Target sequence, a bacterial anti-sigma factor antagonist: MNLHYSDLGNNIRLIKLEGTLDIMGVNEVETQFAGYCSGEKPLVLVDLSSVDFMASIGIRLLTTNAKSIATRGGRMALLNPSPDVKDVLEMTGIPSIIPMYENLESAQAVLMA

Starting binder sequence, a 63-residue minibinder: SPRETYAALFDALAEAMRANFRSDSPEVAERVDRIFDLIEEFGRENGLEGEDLQAIARERRRQ

This is the structural model for those sequences.
């Protein structure tokens, strides 16, 4: 599990996750992920396009940090989950609390509004 | 069955997460944490994991 960070401008942080979001994968990135979700009114875009597998602990990583971001006036959005990961996210109710997008421009526009 | 119980825990999770997003109550947040703990414990005790979660999600999409 790898995490890559980019600054997209307009205070938008792009976090790209690569690999498997199981117990080991989450343990490898959770501290770094939480660090990038910190601060006042963070705008965080999580690119899931290279995530091949998501267990319940991966859902916990996303939702815990999304709630923390929201309490500080920020927003999280998800980008490009694979079909299998998207099915899991939809079953667990994620779209009603963390919006999902298929392209970068749409995600940036919503985070900036 | 254990598989049906596992799926029902994710239904409870989805409801609890929606409530937690609308509330700053520590009790609501603790409920979400307890349901995640139950999912992880039940999965471990019954040999259910992320592959089973994906299979359940696919089946529900078709229904």
């Amino acid at each position: 599990m790898n995490l890559h960070y980019s600054d997209l401008g307009n205070n938008i942080r792009l976090i790209k996750l690569e690999g498997t979001l199981d117990i080991m994968g989450v343990n490898e990135v959770e501290t770094q992920f939480a660090g990038y979700c910190s601060g006042e009114k963070p705008l965080v875009l999580v690119d899931l396009s290279s995530v091949d597998f998501m267990a319940s602990i991966g859902i916990r990583l996303l939702t815990t940090n999304a709630k923390s971001i929201a309490t500080r006036g920020g927003r999280m959005a998800l980008l490009n989950p694979s079909p299998d990961v998207k099915d899991v996210l939809e079953m667990t109710g994620i779209p009603s609390i963390i919006p999902m997008y298929e392209n970068l421009e749409s995600a940036q526009a919503v985070l900036m509004a | 069955s254990p598989r049906e119980t596992y799926a029902a825990l994710f239904d409870a999770l989805a409801e609890a997460m929606r409530a937690n997003f609308r509330s700053d109550s520590p009790e609501v947040a603790e409920r979400v944490d307890r349901i995640f703990d139950l999912i992880e414990e039940f999965g471990r005790e019954n040999g259910l994991e992320g592959e089973d979660l994906q299979a359940i999600a696919r089946e529900r999409r078709r229904q």

The site is a largely helical face of the target, where nonpolar residues such as Ile59, Val88, Met91 and Ile97 are bordered by the charged Arg60, Lys67, Asp84 and Asp87. The binder meets it with three helices. The first runs from target Met91 toward Lys67, the second crosses target Ile59 and Arg60, and the third lies along the target surface from Phe53 to Asp87 and Met91.

Every structure and binding outcome described here comes from prediction, and none from measurement. Each candidate is made from, and compared with, the best design so far, called the template. Mutations always refer to the binder.

## Candidate 1: D33S and L53M

Mutating the second and third helices with D33S and L53M gives a predicted gain. Ser33 gives up the aspartate's salt bridge to target Arg60 but still hydrogen-bonds to it. Met53 keeps the leucine's contacts with target Val88 and Met91 and also reaches Ala55 and Ser56, so its longer, flexible chain may fill this hollow better. Binder Leu13 and Met17 meet target Thr92, while Phe10 leaves it. Neither mutation can be credited alone, and both enter the template.

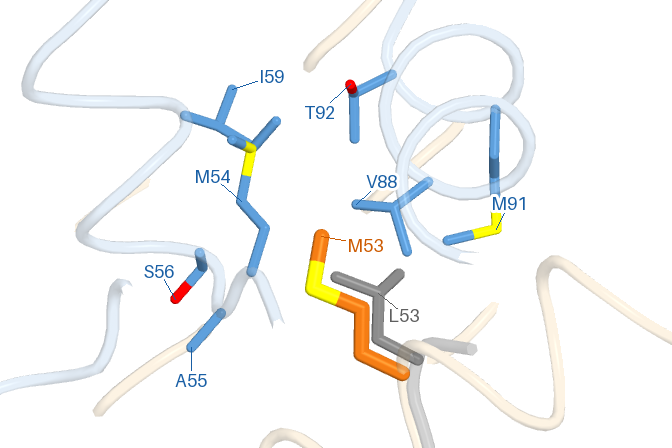
L53M near target Ala55, Ser56, Val88 and Met91, with the old side chain gray, the new one orange and target residues blue. Throughout, dashed lines are the polar contacts of just the one model drawn; the text goes by what most predictions agree on, which may be fewer bonds.

## Candidate 2: N20Q and R58Q

The candidate carrying N20Q and R58Q ranks worse. In the first helix, Gln20 rests against target Lys67 without the backbone hydrogen bond that Asn20 makes, and binder Ser23 loses its own bond to that lysine. In the third, the salt bridge from Arg58 to target Asp84 becomes a hydrogen bond. Either change could be responsible, and the template is unchanged.

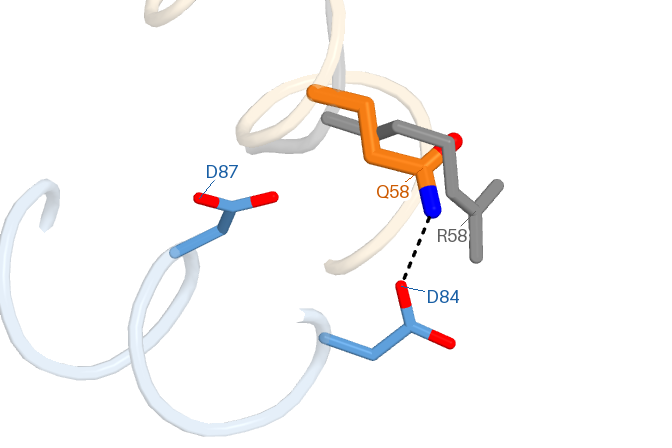
R58Q beside target Asp84 and Asp87.

## Candidate 3: M17L

M17L, in the first helix, is predicted to be beneficial. Methionine touches target Thr63, Thr92 and Ile97, whereas leucine retains only Thr63, so the contacts do not explain the gain. Leucine favors helices and has less conformational freedom to lose on binding, which may contribute. Leu17 is carried forward.

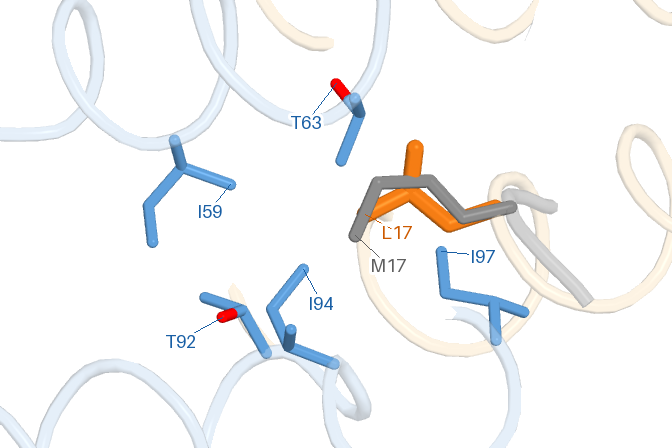
M17L among target Thr63, Thr92 and Ile97.

## Candidate 4: F21Y and Q54D

Combining F21Y with Q54D produces a large predicted loss. Tyr21, in the first helix, touches target Ile97 as phenylalanine does, but brings a hydroxyl to a nonpolar contact. In the third helix, Gln54 lies against target Asp84 and hydrogen-bonds to its backbone, while the shorter Asp54 only grazes it. Repulsion between the aspartates is plausible, although the tyrosine may share the cost. Both are discarded.

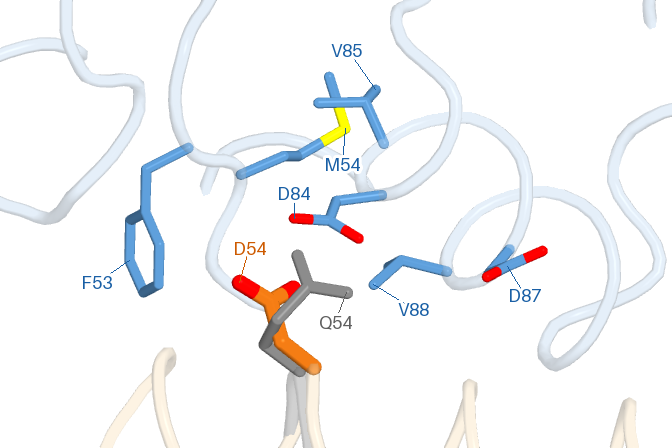
Q54D near target Phe53, Asp84 and Val88.

## Candidate 5: A14F and F36H

With A14F and F36H, the binder ranks far worse. Phe36, in the second helix, covers target Ile59 and Arg60; the smaller, more polar histidine leaves Ile59 and only skims Ser56 and Arg60. Phe14 stays against target Thr92, but its first-helix neighbors Phe10, Leu13 and Leu17 lose Met91, Thr92 and Thr63 of the target, respectively. Crowding at position 14 and poorer burial at position 36 may both matter.

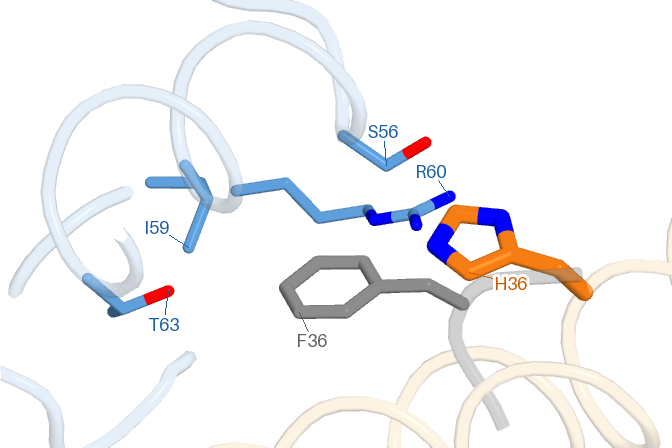
F36H facing target Ser56, Ile59 and Arg60.

## Candidate 6: R18S

R18S is predicted to be neutral. In the template, this first-helix arginine only brushes target Gly93, Ser96 and Ile97, and serine remains in faint contact with Ile97. The long, charged side chain seems to contribute little at this edge of the site. The template keeps Arg18.

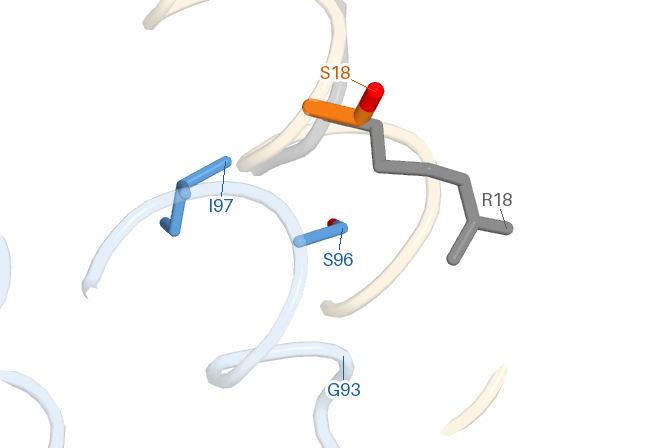
R18S near target Gly93, Ser96 and Ile97.

## Candidate 7: F10L

F10L, in the first helix, is predicted to be deleterious. The phenylalanine ring lies against target Met91, which leucine scarcely reaches. Binder Met53 also loses Met91, and Leu13 separates from target Thr92. Aromatic rings pair well with methionine, and this one may also hold the surrounding binder side chains in place.

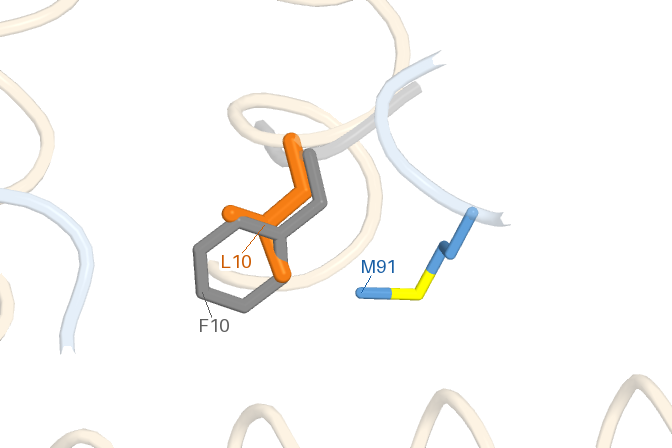
F10L beside target Met91.

## Candidate 8: I56V

Shortening a third-helix side chain with I56V leads to a predicted loss. Valine still touches target Met91, as isoleucine does, but binder Leu13 loses target Thr92. The missing carbon may loosen the packing between the binder's helices where they meet the target. Ile56 is retained.

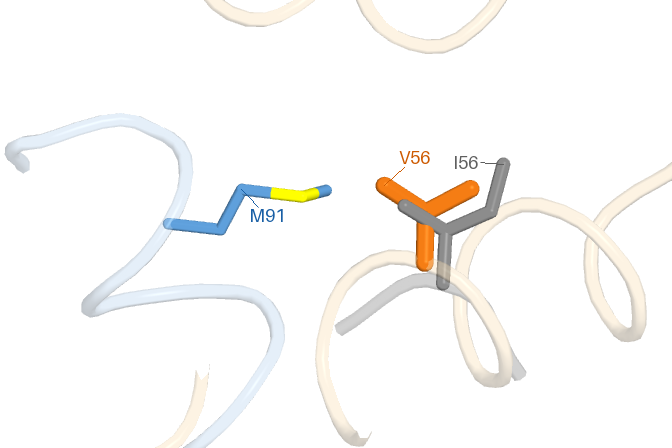
I56V beside target Met91.

## Candidate 9: D24A and R60L

The pair D24A and R60L ranks far worse. Asp24, in the loop after the first helix, forms a salt bridge with target Lys67, whereas alanine has no lasting target contact. Binder Leu60, in the third helix, touches target Met91 just as the arginine does. The lost charge pair is the more visible explanation, but a cost from the leucine cannot be excluded.

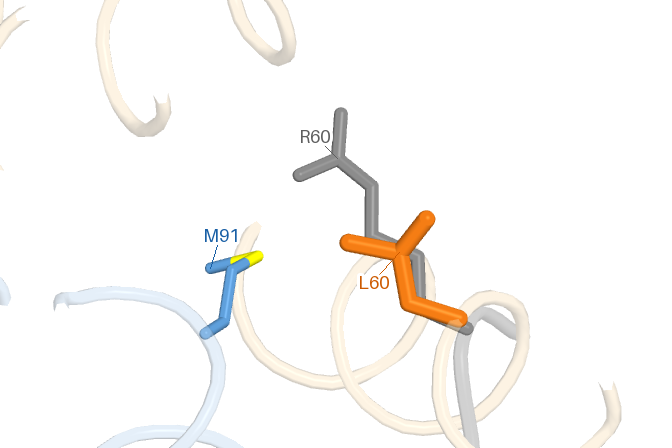
Binder mutation R60L beside target Met91.

## Candidate 10: A14L

A14L brings a large predicted loss. Ala14 sits against target Thr92, while leucine shifts to Gly93, and a new hydrogen bond from binder Arg18 to target Ser96 does not compensate. The first helix probably passes too close to the target here to admit a large side chain, which also fits the result with Phe14.

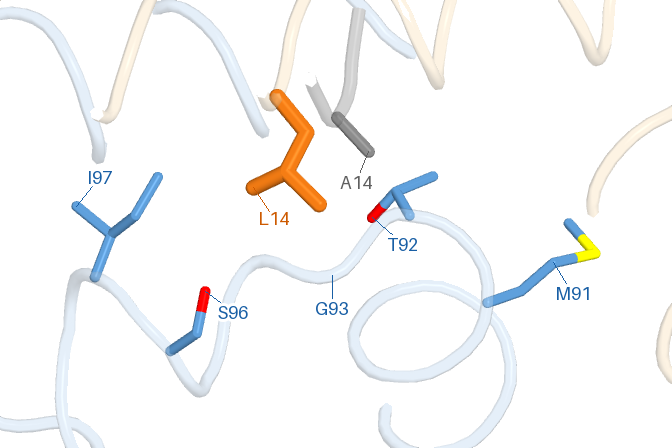
A14L near target Thr92, Gly93 and Ser96.

## Candidate 11: L17I and D37M

Introducing L17I and D37M leaves the ranking essentially unchanged. Ile17 keeps target Thr63 and adds Ile97. In the second helix, Met37 abandons the aspartate's salt bridge with target Arg60, and binder Ser33 loses its hydrogen bond to the same residue. Either both mutations are mild, or added nonpolar contact offsets the polar losses. Neither is adopted.

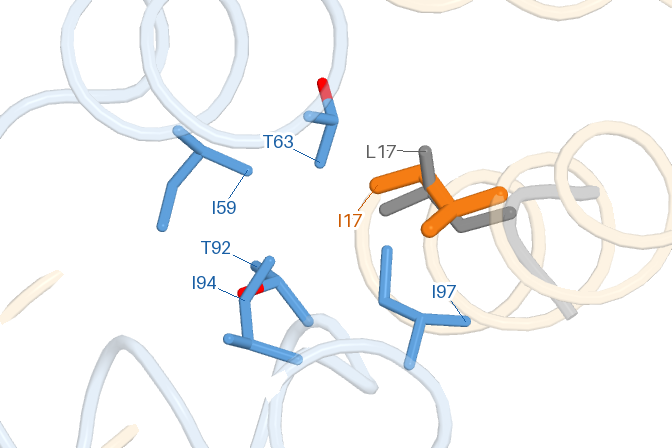
L17I among target Ile59, Thr63 and Ile97.

## Candidate 12: F10V and R58M

F10V together with R58M is predicted to be strongly deleterious. Val10 still contacts target Met91, but binder Leu13 again loses target Thr92, as it does with Leu10. Met58 cannot replace the arginine's salt bridge to target Asp84 and makes no persistent contact. The earlier result at position 10 suggests that removing the ring accounts for at least part of the loss.

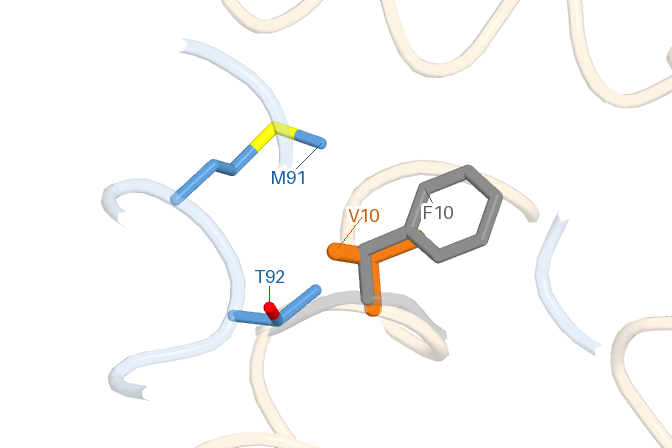
F10V near target Met91 and Thr92.

## Candidate 13: F10M and Q54R

A large predicted loss follows from F10M and Q54R. Met10 reaches target Met91, yet binder Leu13 once more leaves target Thr92. Arg54 trades the glutamine's hydrogen bond to the backbone of target Asp84 for a salt bridge and also touches target Phe53, which binder Glu51 loses. A complementary charge does not rescue this candidate, though its own effect cannot be separated from removal of the ring.

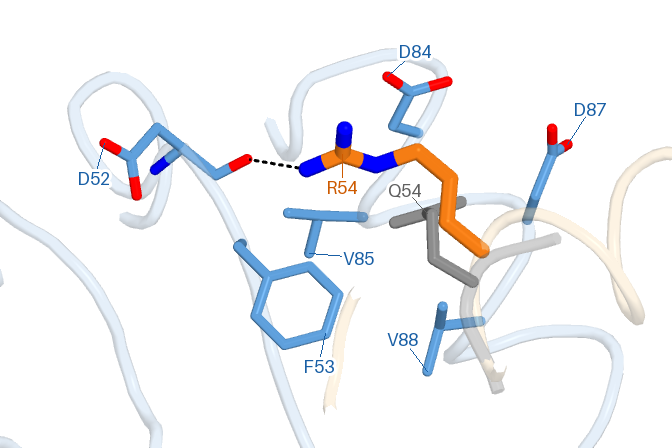
Q54R near target Phe53 and Asp84.

## Candidate 14: F36I and A57N

The binder bearing F36I and A57N ranks far worse. Ile36 keeps target Arg60 but moves from Ile59 to Ser56 and Ile57, and binder Asp37 loses its salt bridge to that arginine. In the third helix, Ala57 nestles among target Asp87, Val88 and Met91; asparagine hydrogen-bonds to Asp87 but loses Val88. Both mutations appear to disturb close nonpolar packing, at a cost the new hydrogen bond does not repay.

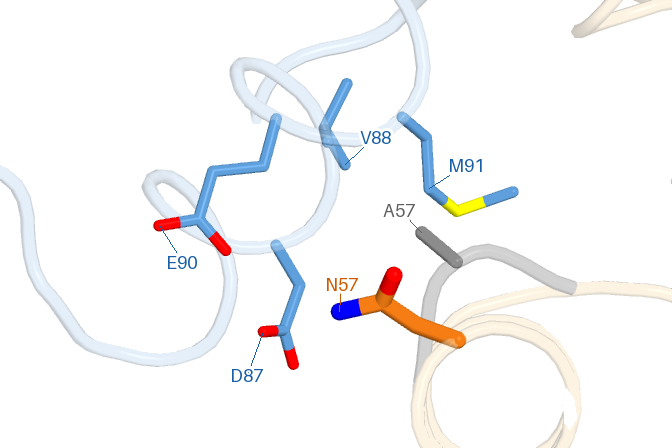
A57N among target Asp87, Val88 and Met91.

## Candidate 15: F10L and E51Q

Pairing F10L with E51Q is predicted to be deleterious. Gln51, in the third helix, rests on target Phe53 just as glutamate does. Leu10 again makes only marginal contact with target Met91, and binder Leu13 and Met53 suffer the same losses as before. The outcome resembles F10L alone, so removing the charge at position 51 probably matters little.

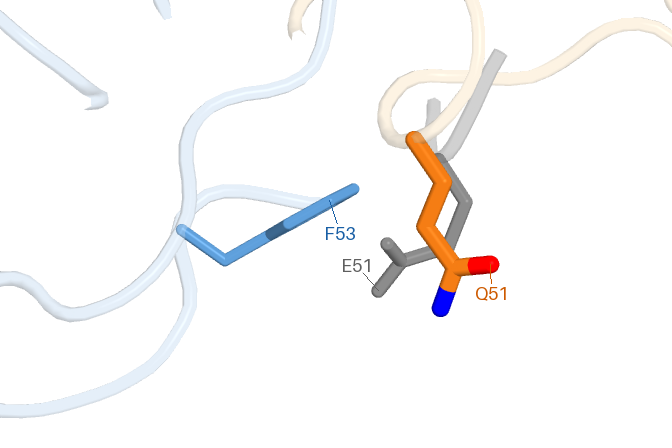
E51Q beside target Phe53.

## Candidate 16: N20D and E49D

The combination of N20D and E49D ranks better. Asp20 preserves the backbone hydrogen bond to target Lys67, settles against that residue and adds a salt bridge. Nearby, binder Leu17 gains target Ile97 and Phe21 gains target Thr63. Loop position 49 has no sustained target contact with either side chain, so the new charge pair is the likelier cause, although it is not tested alone. Both mutations join the template.

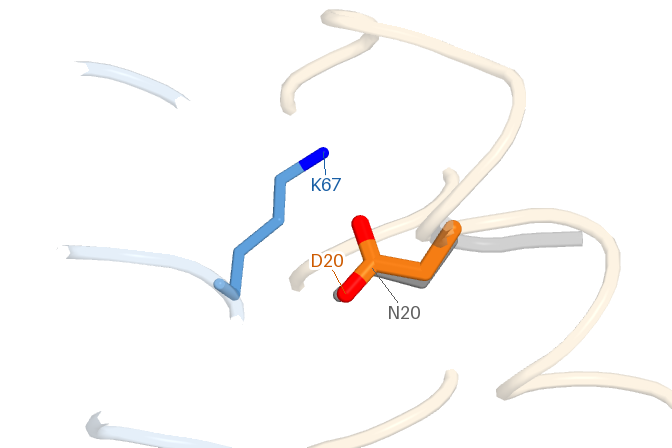
N20D beside target Lys67.

## Candidate 17: A57M

A57M is predicted to be strongly deleterious. Methionine keeps only target Met91, giving up the alanine's contacts with Asp87 and Val88, and binder Met53 loses target Ser56 and Met91. As with Asn57, a larger side chain seems to keep the third helix from seating closely, even when that side chain is nonpolar.

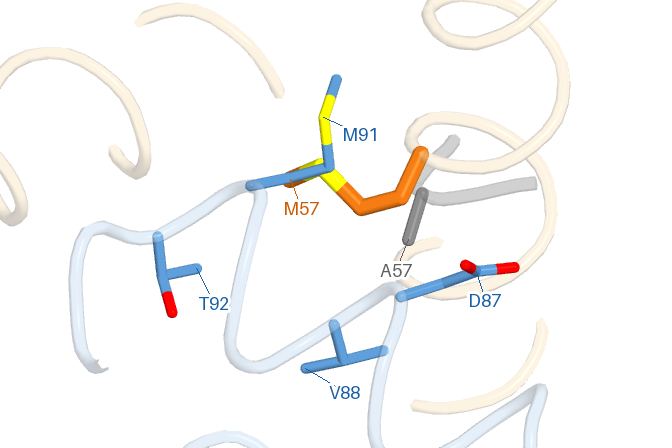
A57M among target Asp87, Val88 and Met91.

## Candidate 18: R60E

Reversing a binder charge with R60E makes no appreciable difference to the ranking. Glutamate touches target Met91 as arginine does, presumably through the aliphatic part of the side chain. The sign of the charge thus seems unimportant, which points tentatively to D24A in candidate 9, although leucine here remains untested alone. The template keeps its arginine.

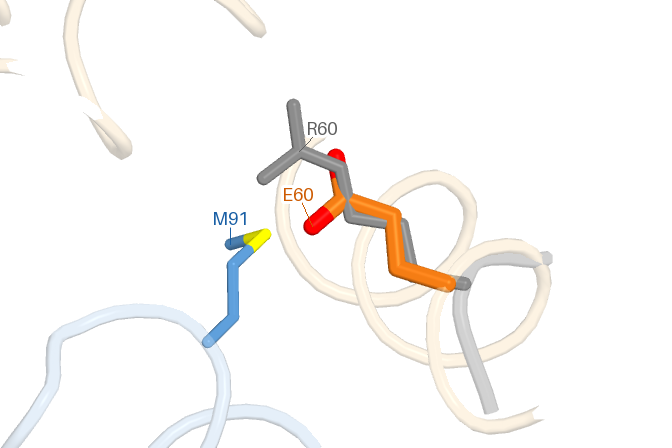
Binder mutation R60E beside target Met91.

## Candidate 19: R58G

R58G is predicted to be neutral. The salt bridge to target Asp84 disappears, glycine only grazes target Asp87, and binder Gln54 loses its hydrogen bond to the Asp84 backbone. These polar contacts seem dispensable, perhaps because water competes for them. By inference, N20Q and F10V are the likelier sources of the losses in candidates 2 and 12. Gly58 is not adopted.

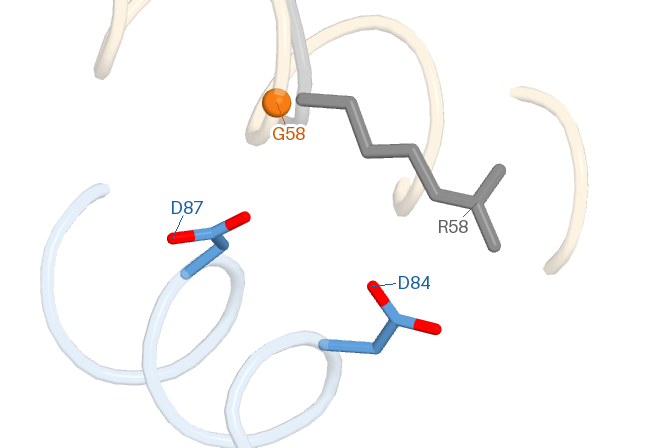
R58G near target Asp84 and Asp87.

## The final design

The best design overall is candidate 16, which carries M17L, N20D, D33S, E49D and L53M. It ranks far better than the starting binder, and its interface is predicted with confidence.

Final binder sequence: SPRETYAALFDALAEALRADFRSDSPEVAERVSRIFDLIEEFGRENGLDGEDMQAIARERRRQ

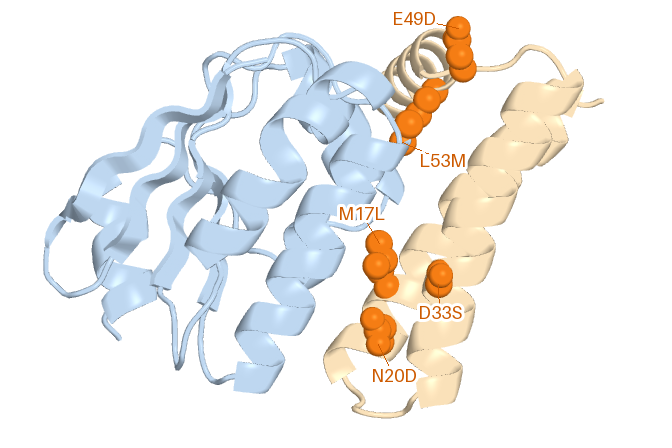
The final complex, with the target pale blue, the binder pale orange and the side chains that differ from the start as orange spheres.

## What the target wants from a binder

The predictions favor a closely fitted nonpolar patch around target Val88, Met91 and Thr92. On the binder, this calls for an aromatic ring at position 10, isoleucine over valine at 56, and small alanines at 14 and 57. Leucine is preferred to methionine at 17, facing target Thr63 and Ile97. Met53 and Phe36, the latter covering target Ile59, also appear suitable, though that evidence comes only from paired mutations.

Among polar contacts, the predictions favor short acidic side chains near target Lys67, namely Asp20 and perhaps Asp24. Target Arg60 seems adequately served by a serine at binder position 33. Binder positions 18, 58 and 60 tolerate at least some substitutions, and 51 probably does too.

The changes to avoid, on these predictions, are added bulk at 14 or 57, an aliphatic replacement for Phe10 and a shorter side chain at 56. Replacing Phe36 or Gln54 also warrants caution, since every such candidate ranks far worse, albeit always alongside another mutation.